A tryptophan on a loop was the landmark of this site, where the loop met a group of helices bearing a second tryptophan and several histidines. The target was a ClbS/DfsB family four-helix bundle protein from Heimdallarchaeum, or possibly one domain of it, and the binder was a 71-residue minibinder.

Target sequence: MTKEKIEPAEHINKFEKTTEIVLDLSEDFSLSNGWGKKELIAHLLVWDIEILRIVKDVFEGKEVVWSEEYSGSKLDEWNDKQLEQYKEKSLNEVVDMFKEKREELIKNYKLLIEKNLEGKAADLFGLWKHDLHHIKKVKGESFNI

Starting binder: ESERERKKRLLRRIFFYIFFNGDDDINEEIDEIFKEFESLPDDELEEYLKEVMEYFYNEGLLDDEFDLRNV

Modelled complex:
């Protein structure tokens, strides 16, 4: 079957859908890596913050540059290190931080389109797939949007 | 910026494209590719990257969406 290009606006629509699903997840799960809802949302928040940093670089006329700090085998260690800052926070605190940052990121994705910068930032629009990956670990691998 | 650094950035973009498709099992293969890239002289990098991209296309991990983003 011919593969379709997903337009930037459709990427944003999917991201709004995965955001809603993540927030509605049951609080009663525990994943095989020991994560409950707090850890899952904190992990998504970590990447929202990182992607927003790169998006802001694009608004400043800079190229999309992925940090060497999480390159290759460093990724798992970096993820674990970033989660430590949320260890003592409550689920509600992490959820509130996630909502605020996710809203800011979605606003900036829309602004990239408005300013005709979506091409320069094309790599970044797929972040909803990362949400979906983790949603599937909770809801089952057949879950889709 | 040197040609080596530009090609290294392309390699990292490939890895994060695959990451967003949710393939957590690729990390060790990525490390081997990165190490091999770093071991090669500058004049072999272009062909090496073509081989890496072809491999991932054949595995279904890269696709036309990746190429269209680079327009």
């Amino acid at each position: 079957m011919t593969k379709e290009k997903i337009e930037p606006a459709e990427h944003i629509n999917k991201f709004e859908k995965t955001t809603e699903i993540v927030l509605d997840l049951s609080e009663d799960f525990s994943l095989s890596n020991g994560w409950g809802k707090k850890e899952l949302i904190a992990h998504l928040l970590v990447w929202d913050i990182e992607i927003l940093r790169i998006v802001k670089d694009v608004f400043e006329g800079k190229e999309v540059v992925w940090s060497e700090e999480y390159s290759g085998s460093k990724l798992d260690e970096w993820n674990d290190k970033q989660l430590e800052q949320y260890k003592e926070k409550s689920l509600n605190e992490v959820v509130d931080m996630f909502k605020e940052k996710r809203e800011e990121l979605i606003k900036n994705y829309k602004l990239l389109i408005e300013k005709n910068l979506e091409g320069k930032a094309a790599d970044l629009f797929g972040l909803w797939k990362h949400d979906l990956h983790h949603i599937k670990k909770v809801k089952g691998e057949s879950f889709n949007i | 910026e040197s040609e080596r650094e530009r090609k290294k950035r392309l390699l990292r973009r490939i890895f994060f494209y695959i990451f967003f498709n949710g393939d957590d099992d690729i990390n060790e293969e990525i490390d081997e590719i990165f190490k091999e890239f770093e071991s090669l002289p500058d004049d072999e990098l272009e062909e090496y990257l073509k081989e890496v991209m072809e491999y991932f296309y054949n595995e279904g991990l890269l696709d036309d969406e990746f190429d269209l983003r680079n327009v």

All structures and changes in binding described here came from computation, not experiment. Each round mutated the parent, the best design up to that point, and was judged against it. Mutations always refer to the binder.

## Round 1: D64E

D64, in a binder loop, had no lasting contact with the target. Lengthening it to glutamate left predicted binding about the same, and the parent stayed. E64 only grazed the target's K3, probably too little to matter.

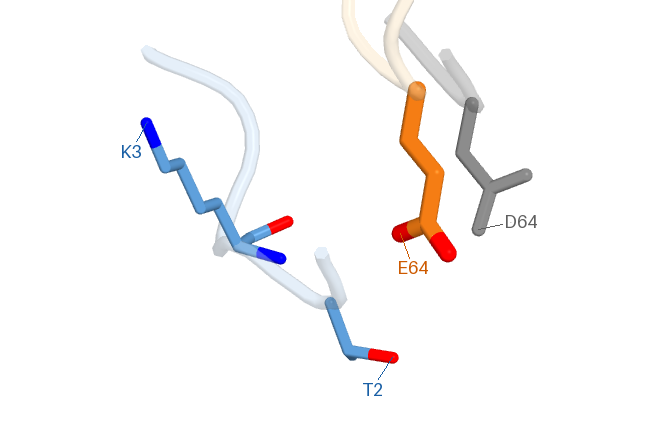
D64E near target T2 and K3, with the old side chain in gray, the new one in orange and target residues in blue. The close-ups each come from a single predicted structure, whose polar contacts are dashed; the text counts only contacts that most of the models share.

## Round 2: D31E

D31, on the binder's second helix, rested against target S73 and hydrogen-bonded to its side chain and backbone. The glutamate variant was predicted to bind about as well and was not kept. E31 still touched S73 but made no hydrogen bond, suggesting that those bonds contributed little.

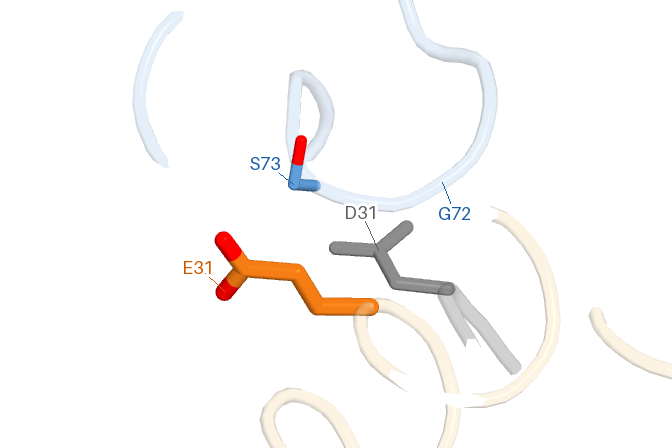
D31E beside target G72 and S73.

## Round 3: F20R

F20, on the binder's first helix, lay against target W66, G126 and L127. With arginine there, the design was predicted to bind worse and was dropped. No reliable pose emerged, so its contacts could not be read. A charged group was probably a poor substitute for a ring in these nonpolar surroundings.

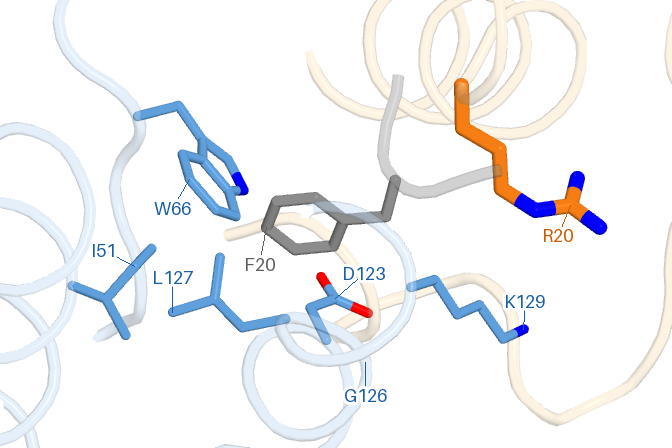
F20R, with the variant laid onto the earlier design's pose, among target I51, W66, D123, G126, L127 and K129.

## Round 4: D31Q

Glutamine next replaced D31, removing the charge from the binder's hydrogen-bonding partner for target S73. Predicted binding was essentially unchanged, and the parent remained. Q31 touched S73 without bonding to it. The pose shifted, bringing binder R12 against target S71 and breaking the salt bridge from binder E65 to target K129, with no apparent net effect.

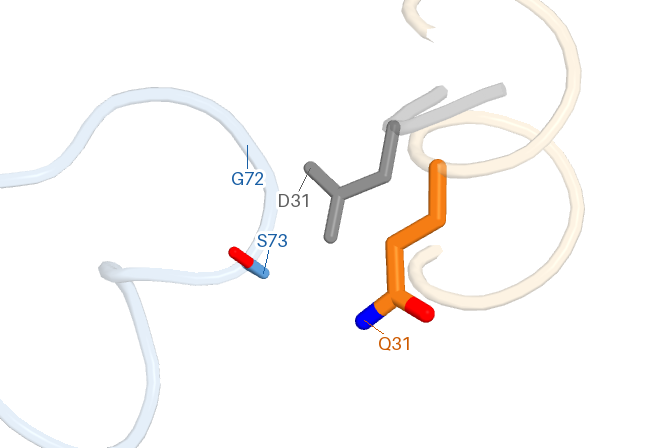
D31Q next to target G72 and S73.

## Round 5: D31A

Alanine cut D31 back to a methyl group, removing the carboxylate that bonded to target S73. This variant was also predicted to bind like the parent, which stayed. A31 still met S73. With three different replacements tolerated, the position seemed to need neither charge nor side-chain hydrogen bonding.

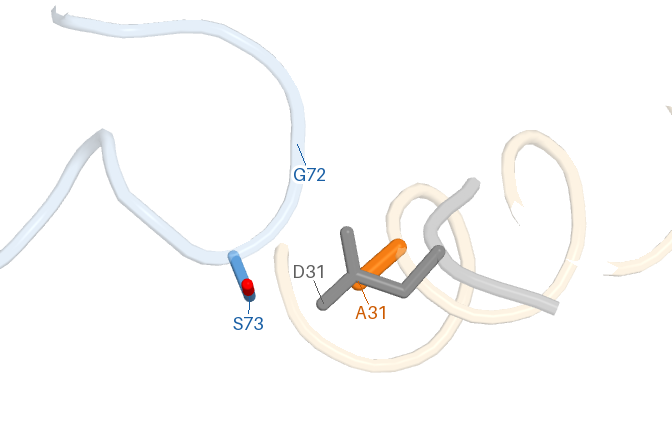
D31A with target G72 and S73.

## Round 6: Y17E

Y17, on the first helix, only brushed target K3. The glutamate variant was predicted to bind worse, gave no trustworthy pose and was discarded. So faint a contact did not explain the loss, though a new negative charge near the target's D123 may have been unfavorable.

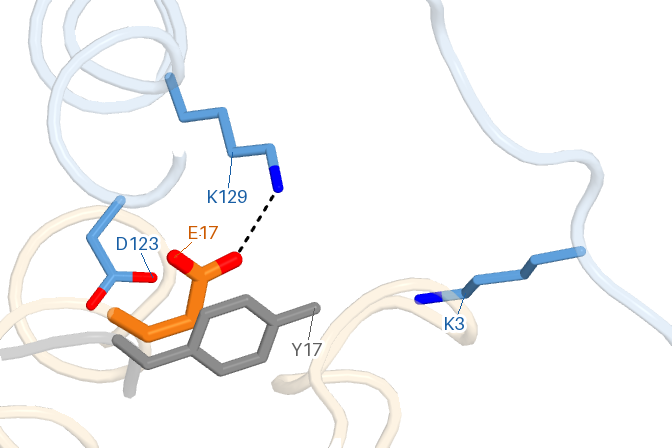
Y17E with target K3, D123 and K129.

## Round 7: R69M

R69, in a loop near the binder's C-terminus, lay against target A122 and hydrogen-bonded to its backbone, but also sat near the positive K129. Methionine made no real difference to predicted binding and was not adopted. M69 just skimmed A122. Losing the hydrogen bond and relieving the repulsion may have cancelled out, or both may have been minor.

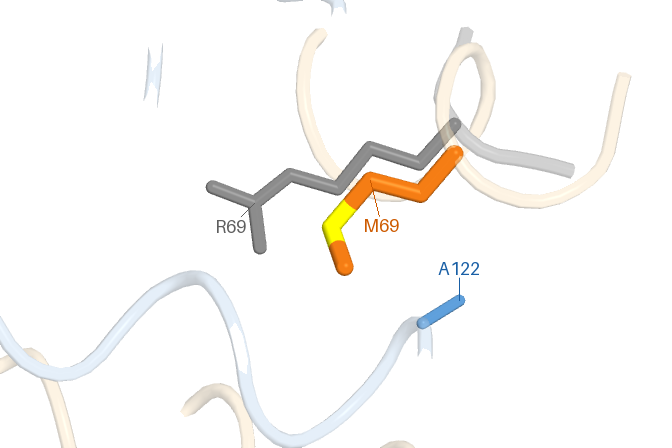
R69M near target A122, with the old binder laid onto the new pose.

## Round 8: R9N

R9, early in the first helix, made no consistent contact with the target. With asparagine in its place the design was predicted to bind better, and it became the parent.

N9 hydrogen-bonded to the backbone of target V64 and W66 and nestled against V65. Binder R13 also settled against target V64 and W66. Loops often leave backbone groups available, and a short amide can both donate and accept hydrogen bonds, which probably suited this stretch better than a long, mobile arginine.

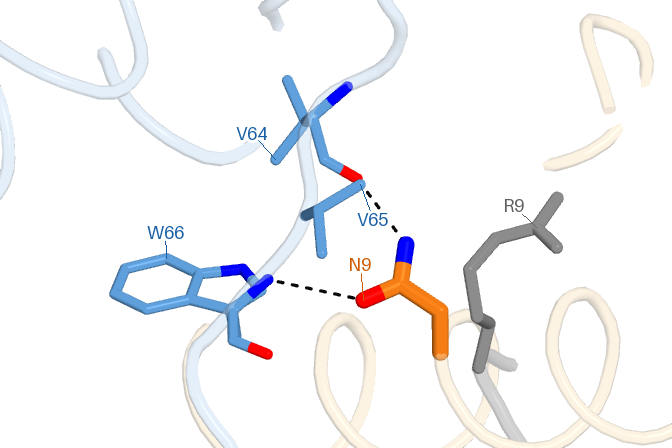
R9N alongside target V64, V65 and W66.

## Round 9: F16M/N27G

F16, on the first helix, sat against the target's aromatic W47, W66 and Y70, while N27, on the second, had no persistent contact. The double mutant was predicted to bind far better and took over as parent.

M16 touched the same rings, and G27 formed a backbone-to-backbone hydrogen bond with target S73. Binder F15 and I30 gained contacts in the target's S71–G72 stretch, although N9 lost its bond to W66. Flexible methionine may have fitted the rings more comfortably, and glycine may have let the backbones approach. Neither was tested alone, so the gain belonged to the pair.

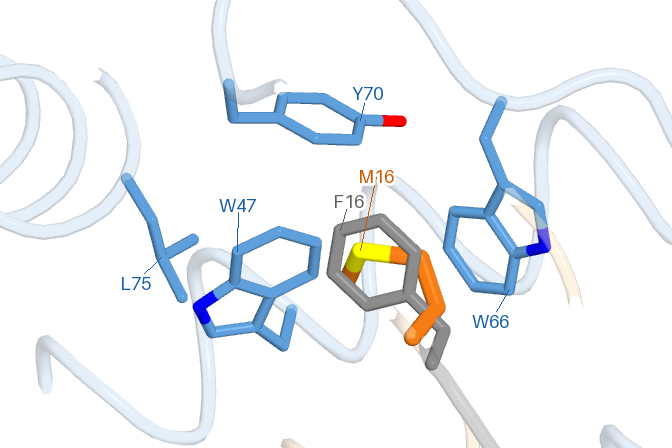
F16M among target W47, W66, Y70 and L75.

## Round 10: R12E

R12, on the first helix, leaned on target W66 and formed a salt bridge with E68. Reversing its charge gave a design predicted to bind worse, so the parent stayed. E12 hydrogen-bonded to target S71 but gave up both earlier contacts, while binder K8 paired with E68. Binder N9 and R13 lost contacts too. An acid near E68, the lost contact with W66, or both could have been responsible.

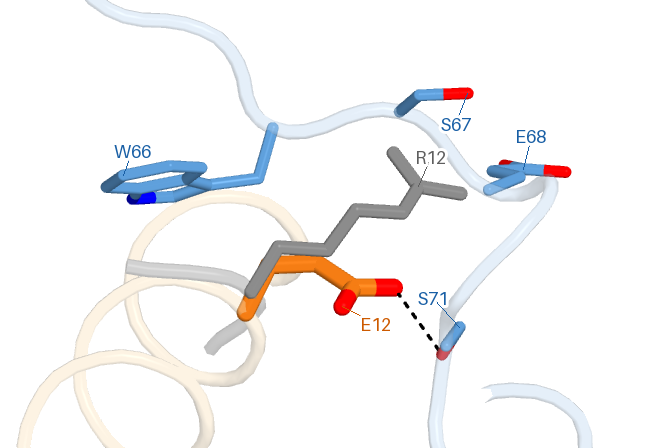
R12E with target W66, S67, E68 and S71.

## Round 11: M16L/Y17I

In the parent, M16 lay against target W47, W66 and Y70, and Y17 now rested on D123. The prediction was for far worse binding, and the pair was rejected. L16 reached the same rings, but I17 hardly reached D123, and binder F15 and F20 lost their respective links to target S71 and H130. Branched side chains may have seated the helix less well, though the blame could not be assigned to either mutation.

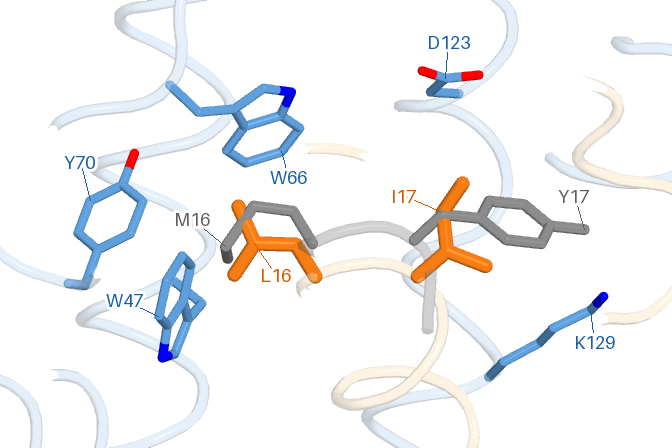
M16L/Y17I with target W47, W66, Y70, D123 and K129.

## Round 12: F20V

By now F20 was surrounded by target W47, I51, W66, L127 and H130, and its backbone hydrogen-bonded to that of H130. The valine variant was predicted to bind far worse and was set aside. V20 kept the backbone bond but its side chain reached only G126 and L127. Together with the arginine result, this suggested that the pocket needed a side chain both large and nonpolar.

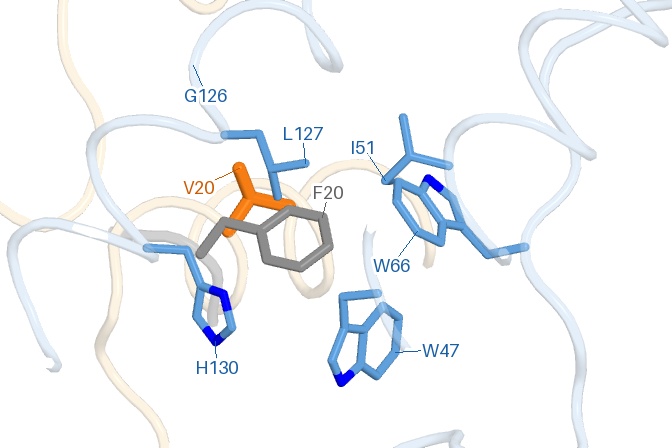
F20V among target W47, I51, W66, G126, L127 and H130.

## Round 13: D24Q

D24, in the loop between the binder's first two helices, hydrogen-bonded to target H133. Predicted binding hardly moved with glutamine, and the parent was retained. Q24 had no regular partner on the target, so the bond to H133 appeared dispensable, as polar contacts often are when water can replace them.

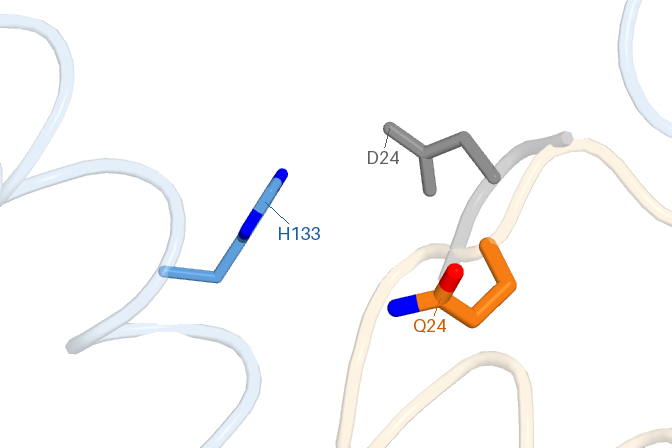
D24Q near target H133.

## Round 14: F19Y

F19, on the first helix, lay against target W47 and L75. Tyrosine, which adds only a hydroxyl, was predicted to bind better and was carried into the new parent.

Y19 kept both contacts and hydrogen-bonded to target H43 and N79. Binder N9 also regained its bond to the backbone of target W66. The likely advantage was that the ring continued to cover the nonpolar surface while its tip reached polar partners at the edge.

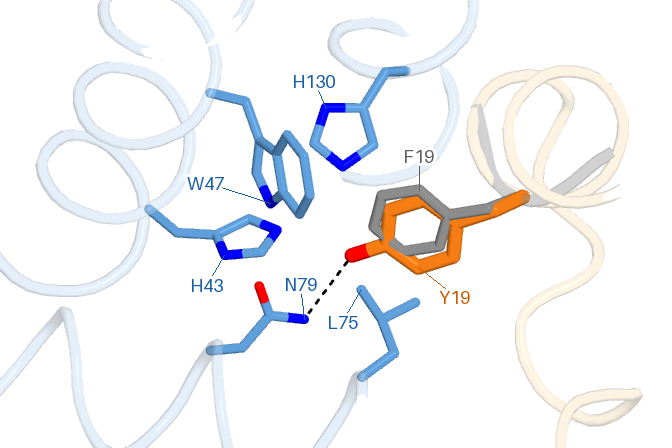
F19Y with target H43, W47, L75, N79 and H130.

## Round 15: N21L

N21, at the end of the first helix, was only in glancing contact with target K129. The leucine variant was predicted to bind worse and went no further. L21 lay against K129, and binder Y17 and D63 gained polar links to that lysine, while N9 lost its bond to target W66. These contacts did not clearly explain the result, but showed that a busier interface need not be favored.

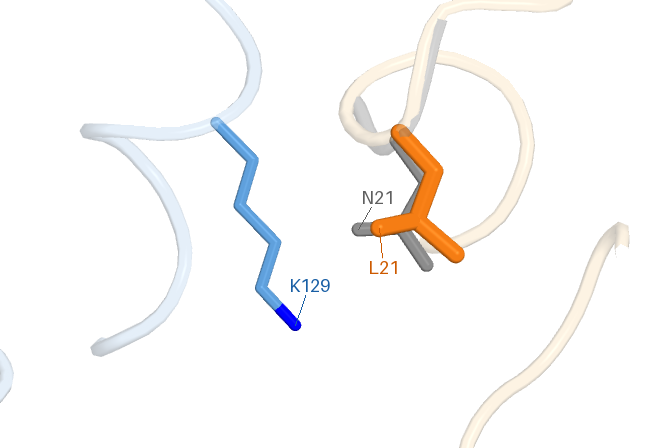
N21L beside target K129.

## Round 16: N70G

The binder's N70, its next-to-last residue, lightly touched target G119 and K120. Glycine was predicted to bind much like the parent, which was kept. G70 made no lasting contact, suggesting that this side chain had added little.

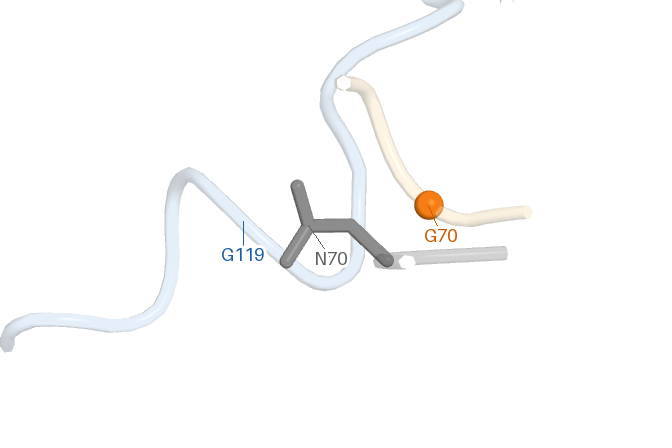
N70G near target G119.

## Round 17: R12L

Leucine replaced R12, which lay along target W66 and E68 and formed a salt bridge with the latter. Predicted binding stayed about level, and the parent was unchanged. L12 touched target W66 and S71, and binder K8 paired with E68.

Arginine was therefore not essential. K8 had also stepped in for R12E, so leucine probably fared better than glutamate because it kept contact with W66 and brought no negative charge.

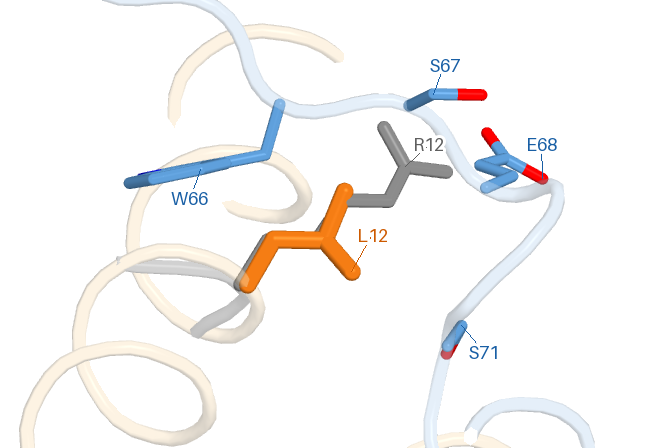
R12L with target W66, S67, E68 and S71.

## Round 18: Y19D

Y19 covered target W47 and L75 and hydrogen-bonded to H43 and N79. With aspartate, the design was predicted to bind worse, and the parent stood. D19 touched only L75. It was presumably too short to reach the polar partners, and it put a charge where a ring had covered W47.

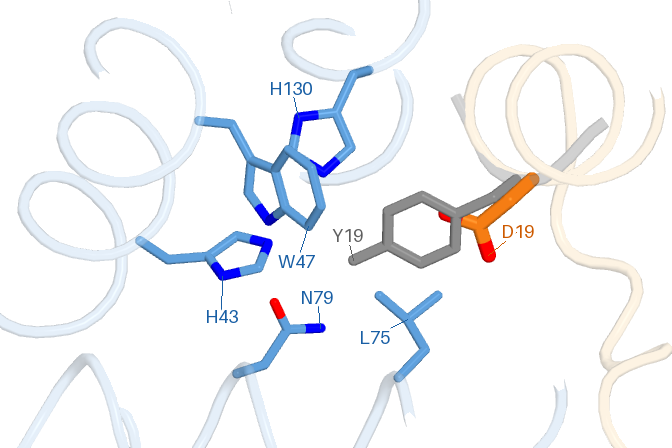
Y19D with target H43, W47, L75, N79 and H130.

## What the predictions favor

The best design overall came from round 14 and carried R9N/F16M/F19Y/N27G. It was predicted to bind far better than the starting binder, with a confidently modelled interface.

Final binder: ESERERKKNLLRRIFMYIYFNGDDDIGEEIDEIFKEFESLPDDELEEYLKEVMEYFYNEGLLDDEFDLRNV

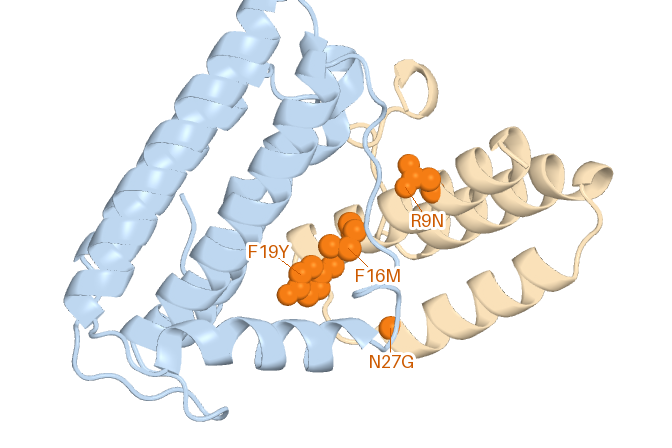
The final complex, with the target in pale blue, the binder in pale orange and the side chains that differ from the start as orange spheres.

The predictions favored a first helix that covered the target's W47 and W66. Binder position 20 did best with a large nonpolar ring, and position 19 with tyrosine, which joined contact with W47 to hydrogen bonds with target H43 and N79. Methionine at 16 and glycine at 27 were favored as a pair. Along the target's loop, asparagine at 9 suited the backbone of V64 and W66, while position 12 accepted arginine or leucine against W66.

Binder positions 24, 31, 64, 69 and 70 tolerated the replacements tried, even when hydrogen bonds were lost. The changes to avoid, by these predictions, were acids at 12, 17 or 19, arginine or valine at 20, leucine at 21, and the M16L/Y17I combination.